The target is an iron transporter from Pseudomonadota, possibly a single domain of the protein.

Target sequence: MKKQITLTTLGLLISSMANAGEHPIGDPVEKNGMELAAVYLQPVKMEPMLPGMMQPSDIHLEADIHAIKGNKNGFGEGEWIPYLSIDYEIRKQGSDWRTFGSFMPMVASDGPHYARNIKLDGAGKYELRYHIEPPPINGFYRHTDKETGVGKWWQPFDLKWEFTYLGAGKKGGY

Starting binder sequence: MSKVELIIKYLKEKGDDNLAQRVVRLKDMAKRNKEPISVEKALELAYFHLGGKFDDLLEYLEEN

The predicted pose of the binder on its target:
Amino acid sequence: MKKQITLTTLGLLISSMANAGEHPIGDPVEKNGMELAAVYLQPVKMEPMLPGMMQPSDIHLEADIHAIKGNKNGFGEGEWIPYLSIDYEIRKQGSDWRTFGSFMPMVASDGPHYARNIKLDGAGKYELRYHIEPPPINGFYRHTDKETGVGKWWQPFDLKWEFTYLGAGKKGGY
Amino acid sequence: MSKVELIIKYLKEKGDDNLAQRVVRLKDMAKRNKEPISVEKALELAYFHLGGKFDDLLEYLEEN
């Protein structure tokens, strides 16, 4: 019993080292029965490999979106929200540089998320905007009968954050 | 008509109105960001959602 407590403590230290490459962008937001977080890390390799995904990139930008307790759309607490449409816009402060695009759903060893590899414009401060649309945009149905129905979907919304990118000179660029 | 506009037209004609709406939003984001419309971003989105029908879109673009 005491050895397991020691291994759990060591495991937490190992987990902390394994997560050292992830950089939260601001604070998570609760909205529409979901917790939404923006995170970036080093670029990753993905499949399928599309031509636009072969371009050099600086970060892997993620939207991590899970149901909170009391979700009205049929998801249990902590469940990943599938079929979302998430578009991003990024602007570099003090510059005319901008980029935009759409996230793709994907899965990593820690579970499913929405993400894209992105090329930034060097070190600096950036503004981030997500535009989020509910699952019906991607063909996801809900039940509406009295016995099995779930609540109406929420209206599309935006989230905004700022982040500082330290540049490609450091490993991971964060 | 730009290629992005042709993609939107094609998707609406095929009844893929939801995907067409997503491509319209990409076009609006390009304008808002004062950036040229990237046909690659629209084609990537269409590739994920059209599956085996993606080649039909490419043929349409070549013919129009």
């Amino acid at each position: 019993m005491k050895k397991q407590i020691t291994l759990t403590t060591l495991g937490l230290l190992i987990s902390s080292m394994a997560n050292a490459g992830e950089h939260p962008i601001g604070d998570p937001v609760e909205k529409n029965g979901m917790e939404l977080a923006a995170v970036y890390l080093q670029p990753v390799k993905m499949e399928p490999m599309l031509p636009g995904m072969m371009q050099p990139s600086d970060i892997h930008l993620e939207a991590d979106i899970h149901a909170i307790k009391g979700n009205k759309n049929g998801f249990g607490e902590g469940e990943w929200i599938p079929y979302l449409s998430i578009d991003y816009e990024i602007r570099k402060q003090g510059s005319d540089w901008r980029t935009f695009g759409s996230f793709m759903p994907m899965v990593a060893s820690d579970g499913p998320h929405y993400a894209r590899n992105i090329k930034l414009d060097g070190a600096g401060k950036y503004e981030l905007r997500y535009h989020i649309e509910p699952p019906p945009i991607n063909g996801f149905y809900r039940h509406t009968d009295k016995e099995t129905g779930v609540g109406k979907w929420w209206q599309p919304f935006d989230l905004k954050w700022e982040f500082t990118y330290l540049g490609a000179g450091k490993k991971g660029g964060y | 008509m730009s290629k992005v506009e042709l993609i939107i037209k094609y998707l609406k004609e095929k009844g893929d109105d939801n995907l067409a709406q997503r491509v319209v939003r990409l076009k609006d984001m390009a304008k808002r960001n004062k950036e040229p419309i990237s046909v690659e971003k629209a084609l990537e989105l269409a590739y994920f959602h059209l599956g085996g029908k993606f080649d039909d879109l490419l043929e349409y673009l070549e013919e129009n």

All structures and binding outcomes described here come from computation, and none is an experimental measurement.

Step 1 applies R25H/E35D to the starting binder, which is the first reference. R25, in the binder's second helix, forms salt bridges with target D87 and E133 and rests against H131, while E35, in the third helix, touches target F100. Predicted affinity is lower. The variant cannot be placed reliably on the target, so its contacts are unknown. Histidine is shorter than arginine and mostly uncharged, which may weaken the pairing with the acidic residues, but the shorter D35 could also contribute.

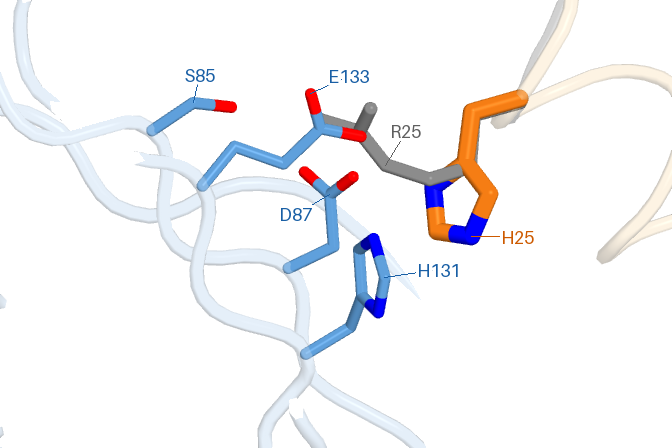
R25H beside target S85, D87, H131 and E133, with the old side chain in gray, the new one in orange and target residues in blue. The close-ups each come from a single predicted structure, whose polar contacts are dashed; the discussion ignores those that don't recur across predictions.

Step 2 makes M29F/N33H. Binder M29 lies across target D87, E89 and F100, and N33, in the loop after the second helix, touches target R98. The result is a large predicted loss, with no dependable model of the complex. A rigid phenyl ring may fit poorly where flexible methionine lies between acidic and aromatic neighbors, although its effect cannot be separated from that of H33.

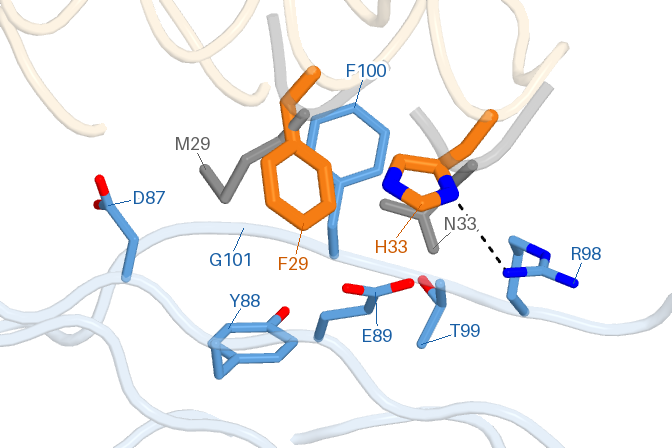
M29F/N33H with target D87, E89, R98 and F100.

Step 3 combines R25A/R32L/F48Q. Besides the R25 contacts, this involves a salt bridge from binder R32 to target E89 and a nonpolar contact from binder F48 to target M104. The variant scores far below the reference, and its placement is uncertain. Alanine and leucine cannot form salt bridges, and glutamine is a polar partner for methionine, so the cost may be spread over several sites.

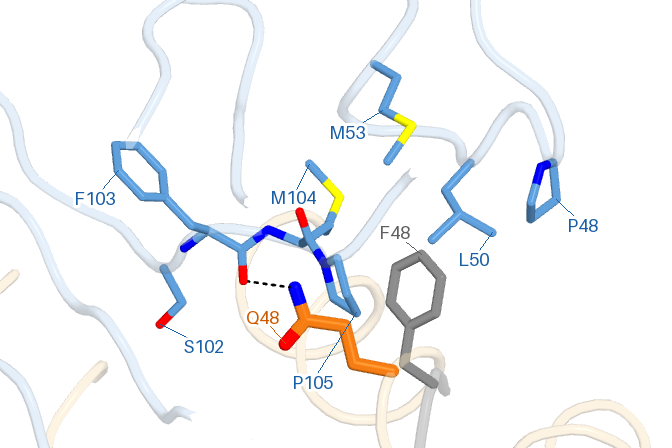
F48Q among target P48, L50, M53, M104 and P105.

Step 4, R25Y/M29N, changes the binder residues that share target D87, with R25 also reaching H131 and E133, and M29 reaching E89 and F100. The predicted effect is strongly negative. No trustworthy binding arrangement emerges. Plausibly, this reference does not tolerate losing both a positive charge near the target's acids and a hydrophobic side chain against F100.

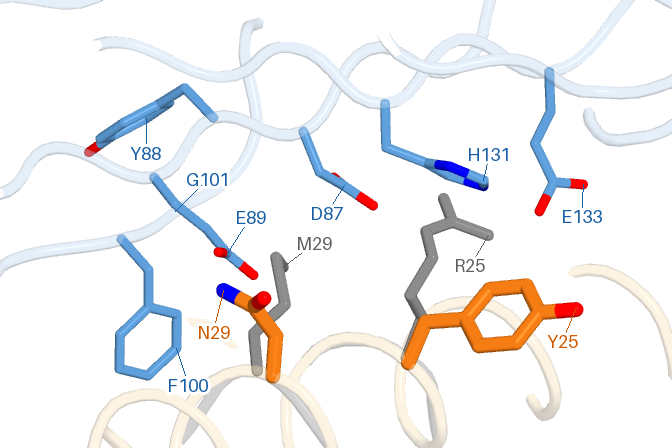
R25Y/M29N laid onto the earlier design's pose, near target D87, E89, F100, H131 and E133.

Step 5 introduces A30M/E40W. Binder A30 sits against target F100, whereas E40, in the third helix, only grazes target G52. Predicted affinity is much lower, and the model does not settle on a clear complex. Both replacements add bulk. One possibility is that methionine crowds F100 where alanine allows a close approach, but the tryptophan may equally be responsible.

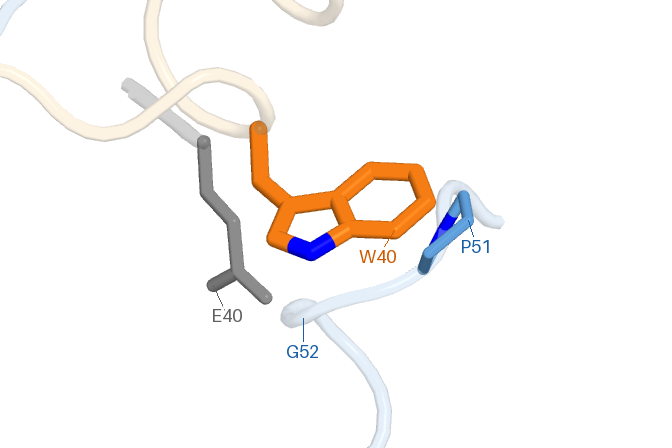
E40W next to target P51 and G52.

Step 6 makes R25K/E40K, replacing the binder arginine that bridges target D87 and E133 and the glutamate at the fringe of target G52. This pair scores far below the reference, again without a reliable structure. Keeping a positive charge at position 25 is thus not enough in this combination. Lysine lacks arginine's broad hydrogen-bonding head, though the charge reversal at position 40 is another possible cause.

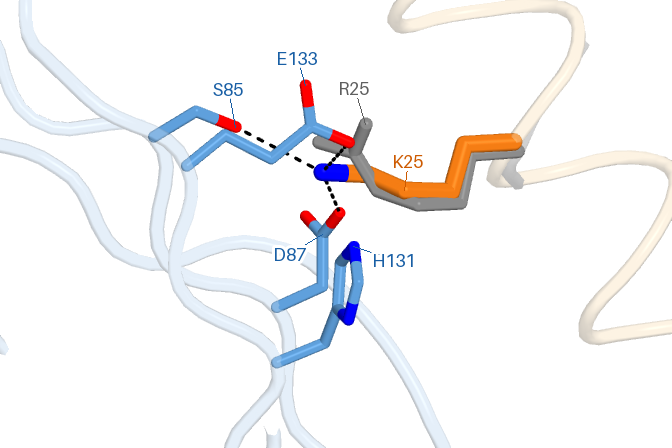
R25K with target S85, D87, H131 and E133.

Step 7 is R25H/E44Q/Y47N. Along with the R25 salt bridges, it involves the binder's third helix, where E44 pairs with target R116 and both E44 and Y47 lean on L50 in a target loop. A large predicted loss follows, and the new contacts cannot be assigned. The drop exceeds that in step 1, which also contains R25H. This hints that neutralizing E44 or removing the ring at position 47 carries its own cost.

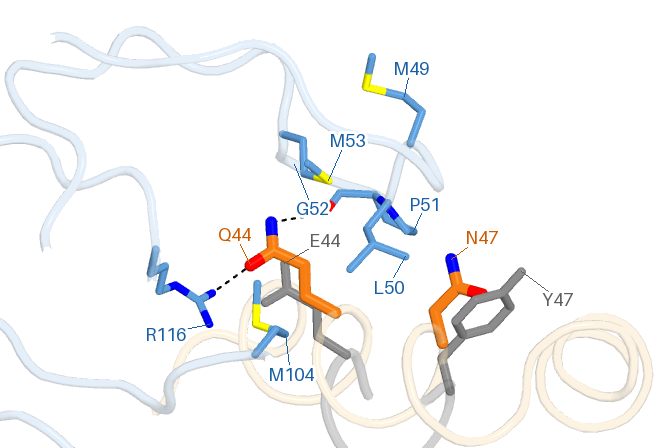
E44Q/Y47N near target L50, P51, G52 and R116.

Step 8 makes I37Q/S38A, at neighboring positions in the binder's third helix, neither of which has a persistent contact with the target. Predicted affinity is much higher, and the variant becomes the reference. A38 now touches target F100, and binder N33 gains a hydrogen bond to target E89, while Q37 has no stable partner in this model. Alanine favors helix formation more than serine and offers a small nonpolar surface to the aromatic ring. Either property could help, but the gain belongs to the pair.

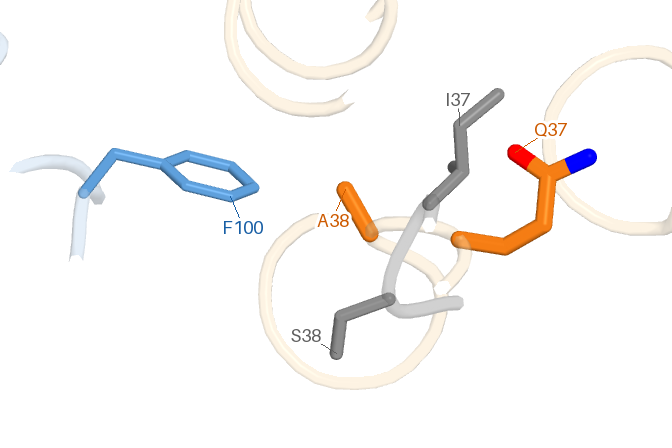
I37Q/S38A beside target F100.

Step 9 adds H49Y/F54Y. In the new reference, binder H49 is only marginally in contact with target N138, and F54, in the fourth helix, makes no lasting target contact. The predicted effect is positive, and both mutations are carried forward. Y49 rests against N138, and binder L45 comes into contact with target S102. The larger ring at position 49 may fill this edge of the interface better. Y54 remains out of contact, so any contribution from it is probably indirect.

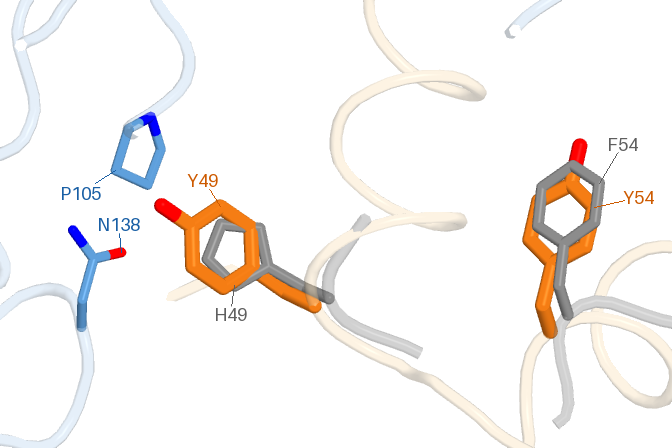
H49Y/F54Y with target P105 and N138.

Step 10 makes R22T/R25K in the second helix. Binder R22 hydrogen-bonds to target S85 and N138 and lies against I137. R25 now hydrogen-bonds to S85 as well as meeting D87, H131 and E133. The variant scores far below the reference and yields no credible complex. Threonine is probably too short to span R22's partners, and its branching is unfavorable in a helix. Because R25K is also present, the loss cannot be assigned to position 22 alone.

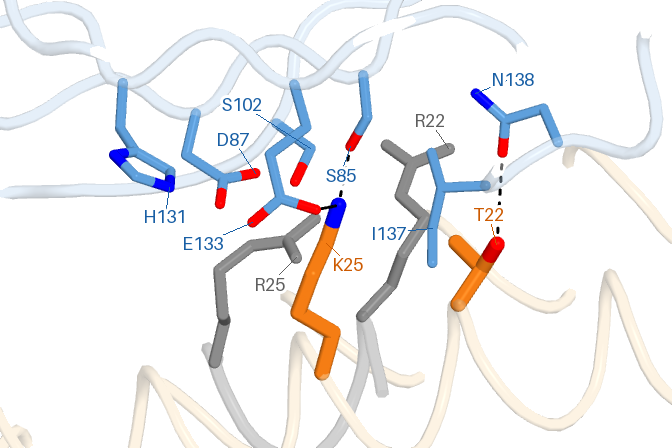
R22T/R25K with target S85, D87, E133, I137 and N138.

Step 11 introduces N18M/N33W. Binder N18 hydrogen-bonds to the backbone of target P136 and touches I137, while N33 hydrogen-bonds to target E89 and touches R98 and F100. Predicted affinity is much lower. M18 keeps the I137 contact but loses the hydrogen bond. W33 retains a bond to E89, leaves F100, lies against target R91 and R98, and bonds to R98 through the backbone. Binder Y47 also reaches target P51. The lost contacts may matter, but with so much gained they do not readily explain a drop this large.

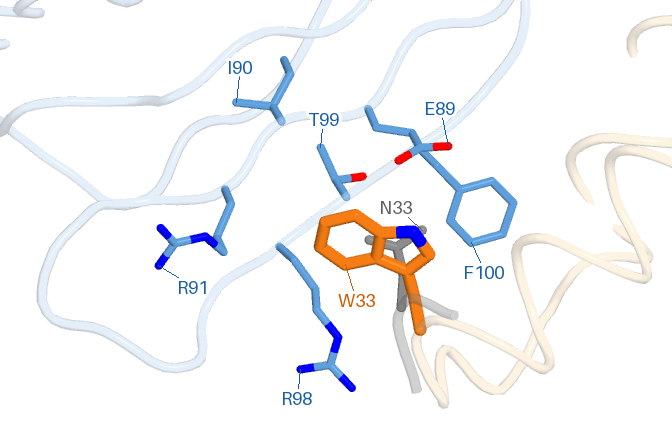
N33W among target E89, R91, R98 and F100.

Step 12 combines K31G/K41E/F48V. Binder K31, in the loop, has no regular target partner. K41 touches target F100 and hydrogen-bonds to its backbone, and F48 covers target M104 and P105. There is a predicted gain, and this variant becomes the reference.

E41 forms a salt bridge with target R116, hydrogen-bonds to the backbone of S102 and touches G101. V48 keeps the M104 contact, and G31 just brushes target R98. Nearby contacts also shift: binder M29 and A30 make backbone hydrogen bonds with R98, and K34 settles against it. Meanwhile binder M29 and R32 let go of target E89, and N33 largely leaves R98. An acid should suit the neighborhood of R116 better than lysine, and glycine may let the loop rearrange, but no variant isolates either effect.

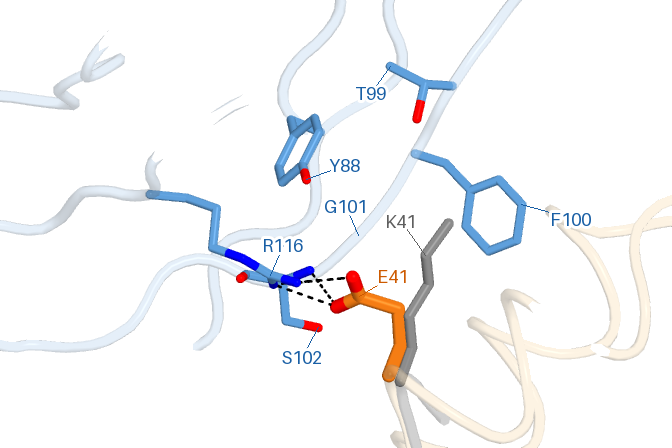
K41E with target F100, G101, S102 and R116.

Step 13 makes M29L/K34M/Y47F. Binder M29 touches target D87 and F100 and has its backbone bond to R98. K34 lies along target R98 and F100, and Y47 along target P48 and L50. Predicted affinity is essentially unchanged, so the reference stays. L29 trades D87 for E89 while keeping its other partners, and M34 and F47 reproduce the earlier contacts. These positions appear to work mainly through nonpolar surface, which all the replacements preserve.

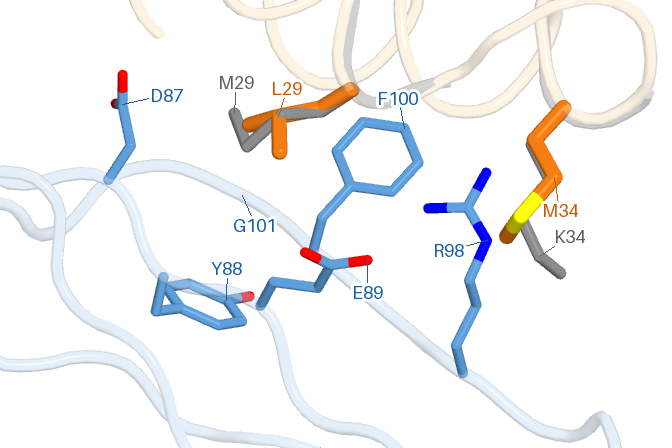
M29L/K34M near target D87, E89, R98 and F100.

Step 14, N33E/K34M, alters the binder loop, where N33 now only skims target R98 and K34 lies against R98 and F100. The predicted effect is neutral, and the pair is not kept. E33 forms a salt bridge with R98, and M34 retains the lysine's contacts. The new charge pair brings no evident benefit, perhaps because water competes effectively for both partners beside this loop.

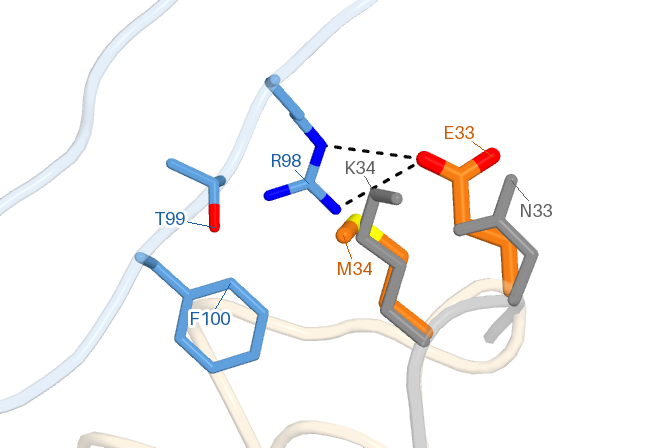
N33E/K34M with target R98, T99 and F100.

Step 15 makes M29L/Y47F with K34 left in place. As before, binder M29 meets target D87, R98 and F100, and Y47 meets target P48 and L50. The variant scores level with the reference, which is retained. L29 again shifts from D87 to E89, F47 keeps both partners, and binder Y49 loses contact with target N138. The tyrosine hydroxyl at position 47 seems dispensable, and comparison with step 13 suggests that K34M makes little difference.

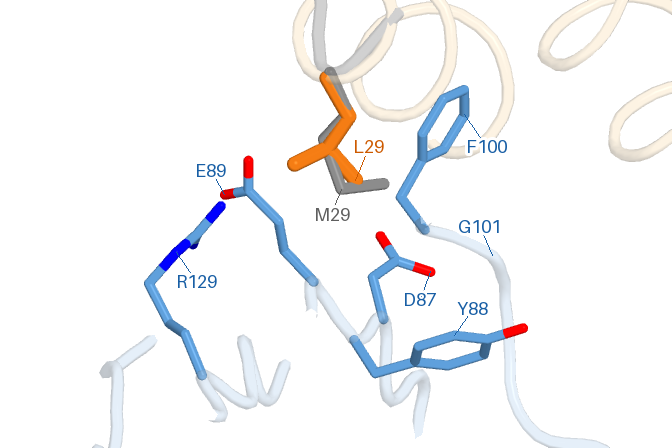
M29L beside target D87, E89, F100 and G101.

Step 16 introduces R25I/A30S. In this reference, binder R25 forms a salt bridge with target D87 and both touches and hydrogen-bonds to H131. A30 sits against target F100 and makes a backbone bond with R98. Predicted affinity is about the same, and the reference holds.

I25 gives up the polar bonds but lies against H131 and E133, and the similarly small S30 keeps alanine's contacts. Binder Y47 loses target P48, and Y49 loses N138. Every earlier replacement of R25 accompanies a predicted loss, but always with other mutations and in earlier references. Isoleucine's nonpolar contact may compensate here, or the interface may depend less on R25 after step 12.

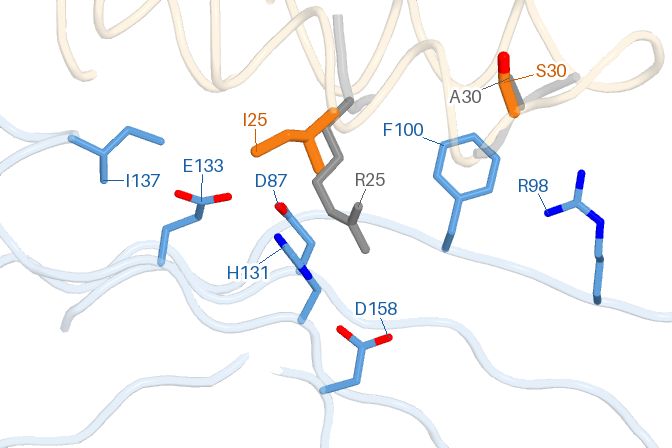
R25I/A30S with target D87, R98, F100, H131 and E133.

Step 17 combines L19M/Q21K/K34M. Binder L19 has no sustained target contact, Q21 hydrogen-bonds to target E133 and touches I137, and K34 rests on target R98 and F100. There is neither a clear predicted gain nor a loss, and the mutations are not adopted. K21 turns the hydrogen bond into a salt bridge while keeping I137, M19 stays out of contact, and M34 behaves as before. Because the partners are the same, the added charge may simply replace one adequate polar interaction with another.

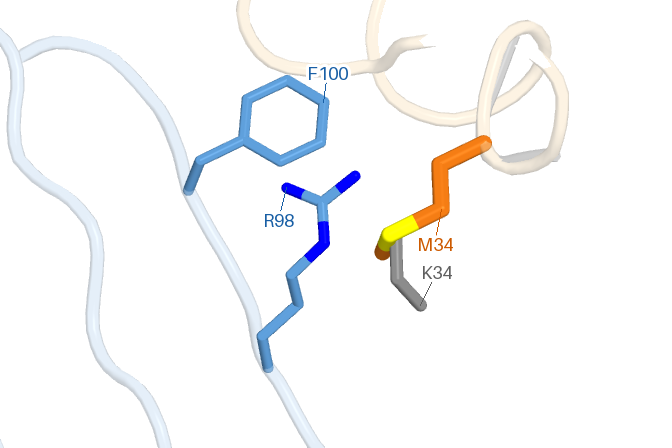
K34M against target R98 and F100.

The best design overall is the reference from step 12, carrying K31G/I37Q/S38A/K41E/F48V/H49Y/F54Y. Its predicted affinity is much higher than that of the starting binder, and its interface is modelled with confidence. In this complex, binder Q37 also touches target F100 and hydrogen-bonds to its backbone and to T99.

Final binder sequence: MSKVELIIKYLKEKGDDNLAQRVVRLKDMAGRNKEPQAVEEALELAYVYLGGKYDDLLEYLEEN

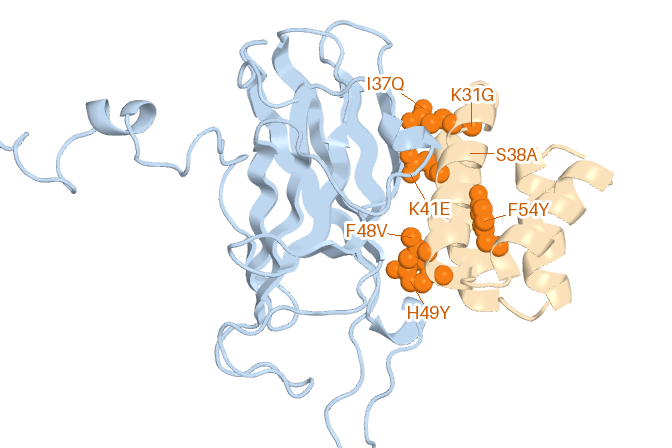
The whole final complex, with the target in pale blue, the binder in pale orange and side chains that differ from the start as orange spheres.

The predictions favor a binder that lays its second and third helices across the target's strands and surrounds target F100. Around that ring, they favor small residues at binder positions 30 and 38, methionine or leucine at 29, and lysine or methionine at 34, supported by L26 and Q37. Acidic residues at binder positions 41 and 44 suit target R116. Further along, the favored design has L45 and V48 against target M104, an aromatic ring at 47 against target P48 and L50, and tyrosine at 49 near target N138.

On the second helix, the predictions favor keeping N18 and R22 by target I137, with R22 also bonding to S85 and N138. Glutamine or lysine at binder position 21 can pair with target E133. Arginine is the best-supported choice at 25, although isoleucine is tolerated alongside A30S in the final background.

The combinations to avoid include those that put bulky residues at binder positions 30, 33 or 40, place phenylalanine or asparagine at 29, shorten R22, or strip the charge from 44 and the ring from 47. Each of these warnings rests on mutations made together. New salt bridges to target R98 or E133 come with no predicted gain, so an added contact is not in itself a sign of a better design.